Nanobody edits at the surface of an SCP2 domain-containing protein

A helical methionine, surrounded in the starting complex by phenylalanine and isoleucine side chains of a nanobody binder, marked the site on the SCP2 domain-containing protein of Akanthomyces muscarius. Nothing was measured: all structures and effects on binding were computed.

Target sequence: MSSQNTDQADSSQALKCVESRLANEEDRTALISRINAVIAFNIGSESWSVDLKQTGTISKPASESRDMTITVSDEDFMKIHNKKLNAQMAGMQGKLKFDPKDMGLLHKVAYLW

Starting binder sequence: QVQLQESGGGLVQAGGSLRLSCAASGSISSLFFVGWYRQAPGKLRELVAAIFINGLTYYADSVKGRFTISRDNAKNTVYLQMNSLKAEDTAVYYCNAIPNVGYPGEDYWGQGTQVTVSS

Modelled complex:
């Protein structure tokens, strides 16, 4: 049983946001079509992945069959989500970490935030 | 809208050099990212080199030390200098640009330029 009502890990807000998007069938289908990839997220100490290639489901722990990994704090994830921080600029500032070879895919992840 | 036109491809002997150009119809200072991708027959398109708005560069391991990306803001052109070319560098090379401000997922592609390296 969950014992806490606090935002116990900053990554819980990020995970909740992605779960909310996936709960809507129309959003889920569009995200799969637009992104067509498995994205792993490291949010603080929390790790999970979202399958936007086939299933539209979250795996915790993160799937080893991922197309890219994004590392970001929950605070910065939420700033990107709330349009207070641009993800590409966050990458240049070191607030969002990713392999530069995946820049094209990171750009498409904009549909998810 | 930004239109991209690649040039500089052609046939070259192994060990030779080529310089590809990607000319943009607008200011390249408005582009967050300009990347050179390549695609050989039967292979997936891969990012070879890129230059970001802040001047940071990226190179795939297969081309490090041989390829150099640069930009000339006055000419609105990004260059890929390719030295010590090998047969495995044979591919169609595409320029891709991501604007600094735009719609989610918005990017621009050139039509590609063929590079053929003969042994």
């Amino acid at each position: 049983m969950s014992s806490q009502n606090t935002d116990q890990a900053d990554s819980s807000q990020a995970l909740k946001c992605v779960e909310s998007r996936l709960a809507n069938e129309e959003d889920r289908t569009a995200l799969i079509s637009r992104i067509n990839a498995v994205i792993a997220f490291n949010i603080g100490s929390e790790s999970w992945s979202v399958d936007l290639k086939q299933t539209g489901t979250i795996s915790k722990p993160a799937s080893e069959s991922r197309d890219m990994t994004i590392t970001v704090s929950d605070e910065d994830f939420m700033k990107i989500h709330n349009k207070k921080l641009n993800a590409q600029m966050a990458g240049m500032q070191g607030k969002l970490k990713f392999d530069p070879k995946d820049m094209g895919l990171l750009h498409k992840v904009a549909y998810l935030w | 809208q930004v239109q991209l036109q690649e040039s500089g491809g052609g046939l070259v002997q192994a060990g030779g050099s080529l310089r590809l150009s990607c000319a943009a119809s607008g200011s390249i200072s408005s582009l967050f990212f300009v990347g050179w991708y390549r695609q050989a027959p039967g292979k997936l398109r891969e990012l070879v080199a890129a230059i970001f708005i802040n001047g940071l560069t990226y190179y795939a391991d297969s081309v490090k030390g041989r390829f150099t990306i640069s930009r000339d803001n006055a000419k609105n052109t990004v260059y890929l200098q390719m030295n010590s070319l090998k047969a495995e560098d044979t591919a169609v090379y595409y320029c891709n640009a991501i604007p600094n401000v735009g719609y989610p997922g918005e990017d621009y592609w050139g039509q590609g330029t063929q590079v053929t390296v003969s042994s």

Residues were numbered sequentially along each chain, not by an antibody scheme. The methionine, target M103, met all three binding loops: F32 and F33 in CDR1, F52 in CDR2 and I98 in CDR3. CDR2 also covered target M92, while CDR3 reached target H107, A110 and Y111. Each trial edited the best design so far, the incumbent.

Trial 1. Relative to the starting design, N54I+Y58R+D107N made the predicted interaction far weaker. In CDR2, N54 had rested against target M92 and Y58 against target P100 and K101, while D107 in CDR3 only grazed target H107. The variant could not be placed reliably. Trading an aromatic ring for a positive charge beside a lysine may have hurt, but that edit was not isolated.

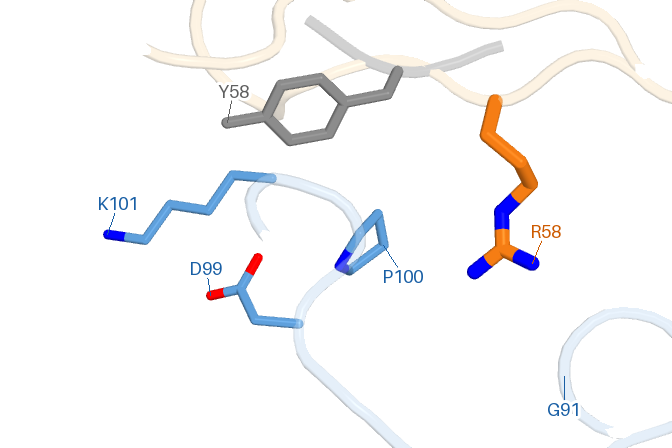
Binder edit Y58R near target G91, D99, P100 and K101, with the old side chain gray, the new one orange and target residues blue. These views use one predicted model apiece and draw its polar contacts as dashes; some don't hold up in repeat predictions, and the text doesn't count them.

Trial 2. The binder bearing N54W underperformed the incumbent by a wide margin in predicted binding. The small amide of N54 had lain against target M92, and no dependable complex emerged with tryptophan. The bulky ring may have been hard to accommodate as this binder sat on the target.

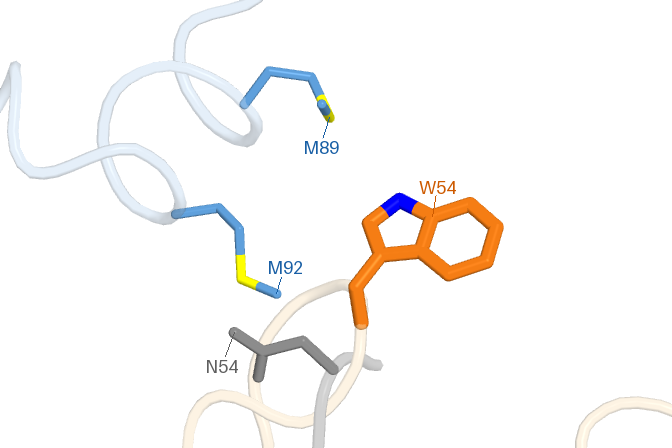
Binder edit N54W near target M89 and M92.

Trial 3. According to the model, N54T+L56I+G105E sharply decreased binding. Binder N54 and L56 had both contacted target M92, whereas G105 in CDR3 merely brushed target H107 and Y111. The variant's placement was uncertain, so reshaping the CDR2 contact could not be separated from replacing a flexible glycine.

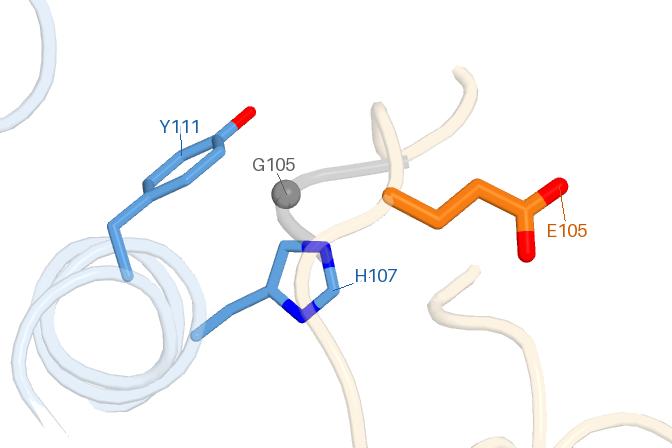
Binder edit G105E near target H107 and Y111.

Trial 4. The computed outcome of F32I+F33Y+G105L was a greatly destabilized complex. Binder F32 had nestled among target Q88, M89, M92 and M103, with binder F33 also against M103 and binder G105 at the periphery. The new contacts were unresolved. Aromatic rings pair well with methionine, so disturbing CDR1 was one plausible cause.

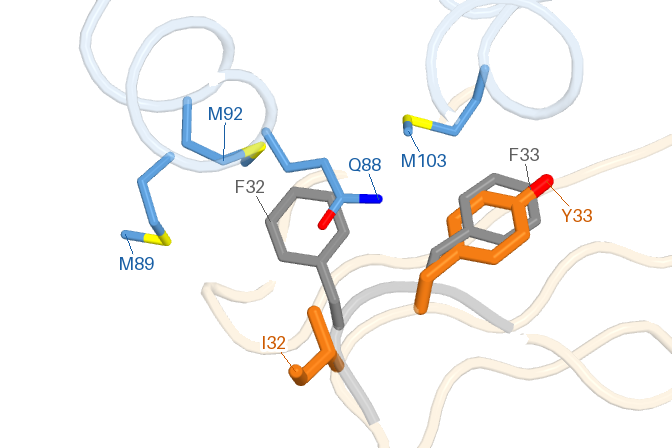
Binder edits F32I+F33Y near target Q88, M89, M92 and M103, with the variant overlaid on the earlier pose.

Trial 5. The predicted effect of I98N was highly unfavorable for binding. Binder I98 had bridged target M103 and H107, and the asparagine variant had no well-defined binding position. Its small amide probably offered too little packing surface for the methionine and the histidine ring.

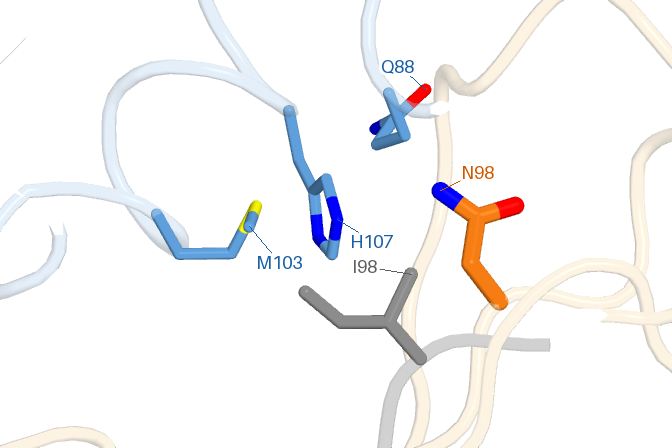
Binder edit I98N near target Q88, M103 and H107.

Trial 6. With L56A, the binder was predicted to bind much less tightly. The CDR2 leucine had leaned on target M92. Although the variant gave no trustworthy structure, alanine was presumably too short to preserve that hydrophobic contact.

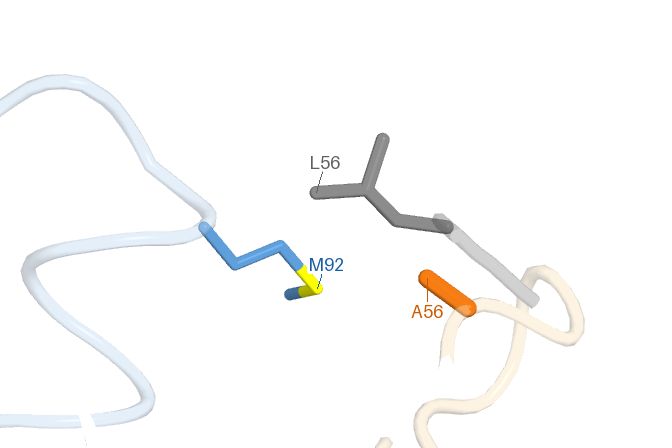
Binder edit L56A near target M92.

Trial 7. Relative to the incumbent, F32Y made the modelled interaction weaker. The tyrosine stayed against target Q88 and M92 and added a hydrogen bond to the Q88 backbone, but lost phenylalanine's contacts with target M89 and M103. The polar bond apparently did not repay the lost methionine packing.

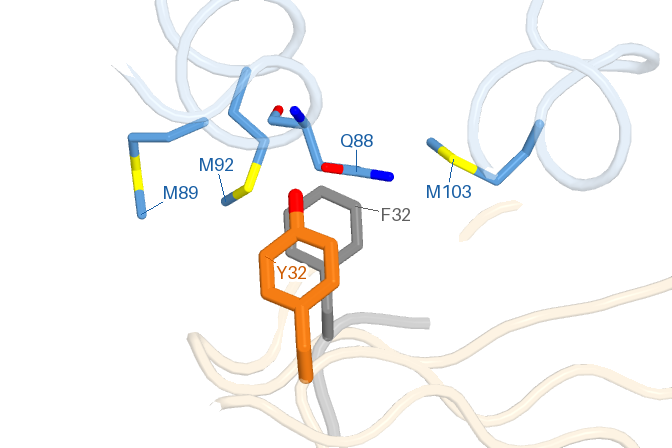
Binder edit F32Y near target Q88, M89, M92 and M103.

Trial 8. The binder bearing F32T+G105V+E106L fell far short of the incumbent in predicted binding. The edits removed the CDR1 ring from among the target methionines, enlarged a CDR3 glycine and replaced binder E106, which had shared a backbone hydrogen bond with target H107. Losing the ring seemed a likely cost, but no reliable complex was available to apportion the damage.

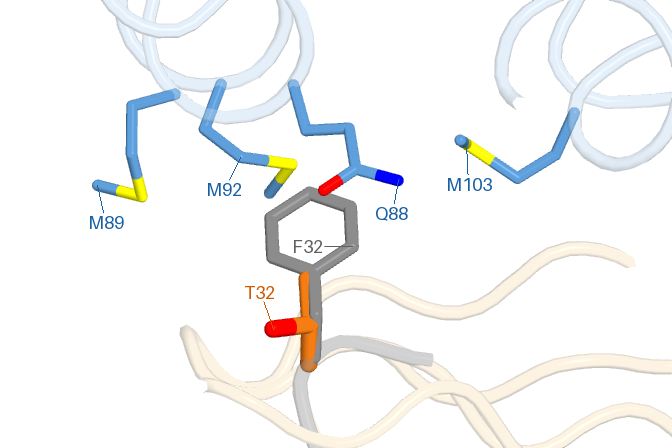
Binder edit F32T near target Q88, M89, M92 and M103, with the variant overlaid on the earlier pose.

Trial 9. According to the model, F52L+I98V+E106D decreased binding. Binder F52 had contacted target M92 and M103, while binder I98 and E106 both engaged target H107. Each replacement was chemically similar but smaller, suggesting that reach mattered somewhere among them, although the new contacts could not be established. The starting design remained the incumbent.

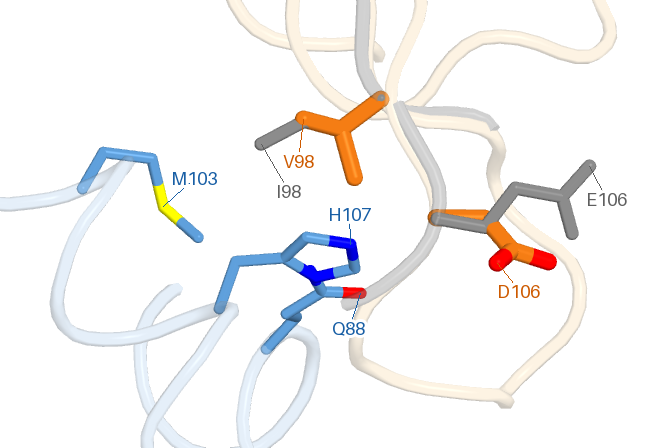
Binder edits I98V+E106D near target Q88, M103 and H107, with the variant overlaid on the earlier pose.

Trial 10. The computed outcome of V101I+G102D+Y103E was a greatly stabilized complex. This CDR3 stretch had scarcely engaged the target. Now binder I101 packed against target A87, Q88 and M103, with a backbone hydrogen bond to Q88. Binder D102 met target N86 and A87 and hydrogen-bonded to the backbone of A87 and Q88, plausibly because aspartate suits the exposed amide groups at the start of a helix. Binder E103 and N100 gained backbone hydrogen bonds to target H107. In exchange, binder P104 and E106 lost their backbone bonds to the target, and binder F52 left target M103. All three edits were carried forward, their individual shares unknown.

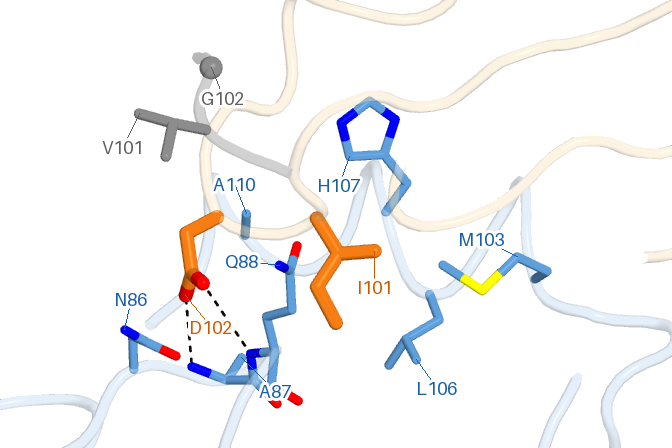
Binder edits V101I+G102D near target N86, A87, Q88, M103 and H107, with the old binder overlaid on the new pose.

Trial 11. The predicted effect of N54W on the new incumbent was favorable for binding. Binder N54 by now only skimmed target M92, whereas tryptophan covered both G91 and M92, where the glycine probably left room for a broad ring. Binder F52 gained target F98 and binder N100 gained target Q88, while binder F32 lost M92. The edit was kept. Its opposite effect in trial 2 suggested that it depended on the remodelled CDR3.

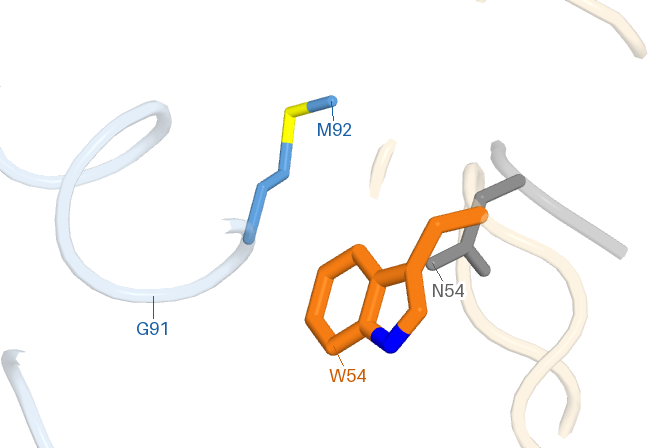
Binder edit N54W near target G91 and M92.

Trial 12. With I53M+I98H, the binder was predicted to bind more tightly. Binder H98 preserved isoleucine's packing against target M103 and H107 and added a hydrogen bond to H107, and binder I101 gained target L106 and H107. In CDR2, M53 gave up isoleucine's contact with target M92 and hardly reached target Q88. The contacts pointed toward histidine, whose ring can both pack and hydrogen-bond, but neither edit was tested alone. Both were retained.

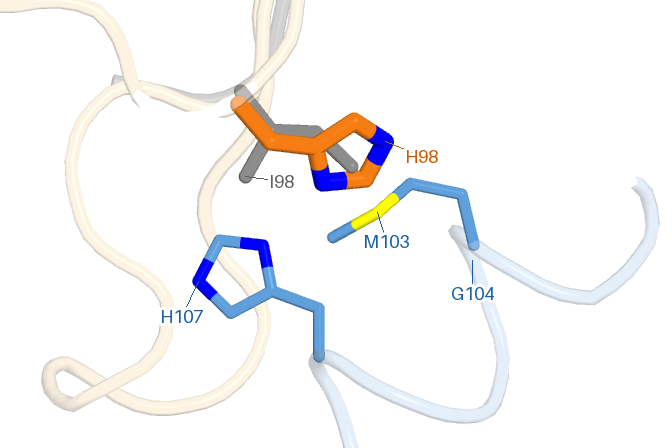
Binder edit I98H near target M103, G104 and H107.

Trial 13. Relative to the incumbent, E103H made the predicted interaction much weaker. Binder E103 had formed a backbone hydrogen bond with target H107, whereas its replacement held no lasting contact. Because that bond involved backbone, glutamate may have acted indirectly, through loop shape or charge.

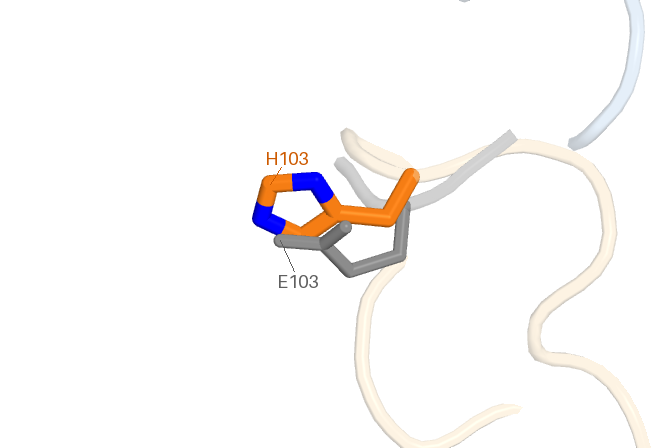
Binder edit E103H, shown without target residues.

Trial 14. The binder bearing H98I+I101V greatly underperformed the incumbent in modelled binding. Both edits restored starting residues. Binder I98 still contacted target M103 and H107 but lacked the hydrogen bond. Binder V101 only grazed target Q88, where isoleucine had spanned A87, Q88, L106 and H107. Binder N100 also lost its backbone bond to H107, suggesting that the pair loosened the loop more widely.

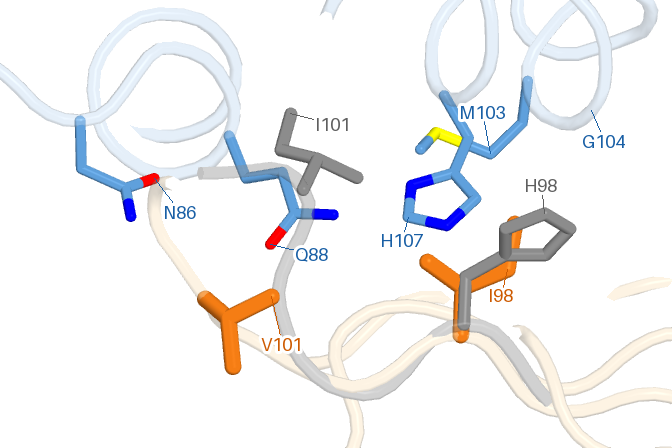
Binder edits H98I+I101V near target N86, Q88, M103, G104 and H107, with the old binder overlaid on the new pose.

Trial 15. According to the model, F32M+P104V+G105E strongly decreased binding. Binder F32 had lain against target Q88, F98 and M103, and binder P104 against target A110 and Y111, with the adjacent glycine making only glancing contact. The variant's position remained unclear, but losing either the aromatic ring or the proline's rigidity could have contributed.

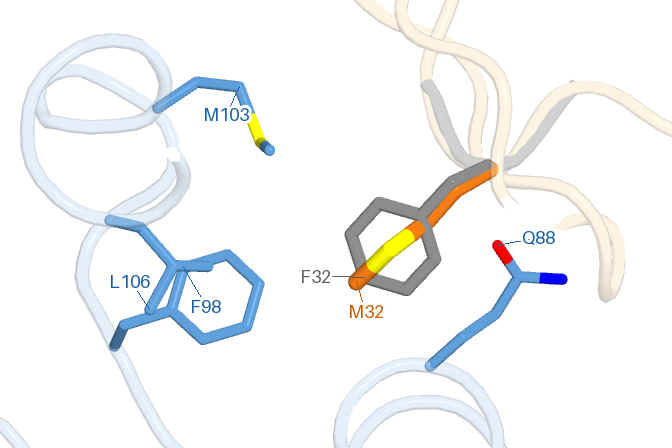
Binder edit F32M near target Q88, F98, M103 and L106, with the variant overlaid on the earlier pose.

Trial 16. The computed outcome of F33L+N100F+I101T was a much less stable complex. Binder L33 kept the contact with target M103. Binder F100 traded a backbone hydrogen bond to target H107 for packing against N86, Q88 and M89. Binder T101 made a backbone bond to target Q88 but lost isoleucine's broad packing, and binder F32 withdrew from target F98 and M103. The new contacts apparently could not offset these losses.

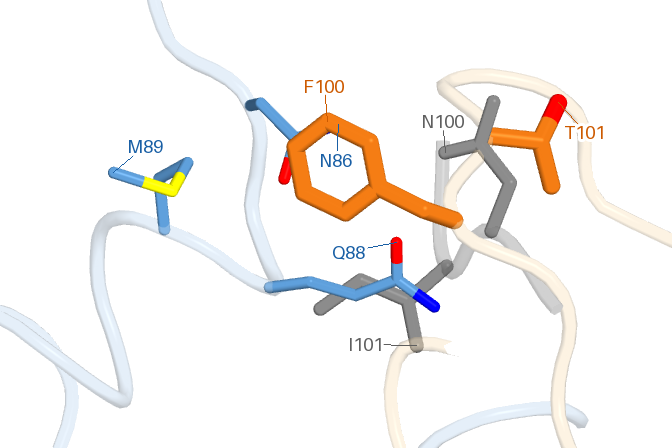
Binder edits N100F+I101T near target N86, Q88 and M89, with the old binder overlaid on the new pose.

The best design overall came from trial 12 and carried I53M+N54W+I98H+V101I+G102D+Y103E. It was predicted to bind far better than the start, with a confidently modelled interface.

Final binder sequence: QVQLQESGGGLVQAGGSLRLSCAASGSISSLFFVGWYRQAPGKLRELVAAIFMWGLTYYADSVKGRFTISRDNAKNTVYLQMNSLKAEDTAVYYCNAHPNIDEPGEDYWGQGTQVTVSS

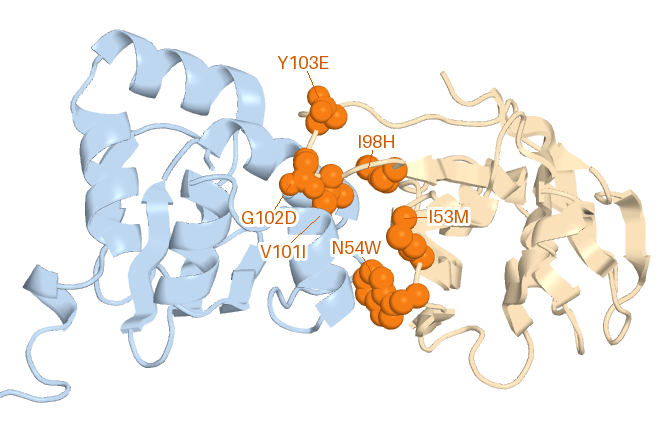
The whole final complex, with the target pale blue, the binder pale orange and side chains that differ from the start as orange spheres.

Overall, the predictions favored aromatic cover for the target's methionine-rich surface: binder F32 and F33 on target M103, with binder F52 and Y58 beside target P100. Tryptophan at binder position 54 suited target G91 and M92, but only after CDR3 had changed. In that loop, the favored combination was a ring able to hydrogen-bond with target H107 at position 98, isoleucine at 101 for hydrophobic reach, aspartate at 102 for the backbone of target A87 and Q88, and glutamate at 103. Binder N100 supported the H107 contact, and binder P104 covered target A110 and Y111. The predictions argued against adding a hydroxyl to binder F32, trimming L56 to alanine, or placing asparagine at 98 or histidine at 103. Less directly, they also disfavored removing the ring at binder position 32 or shortening the side chain at 101.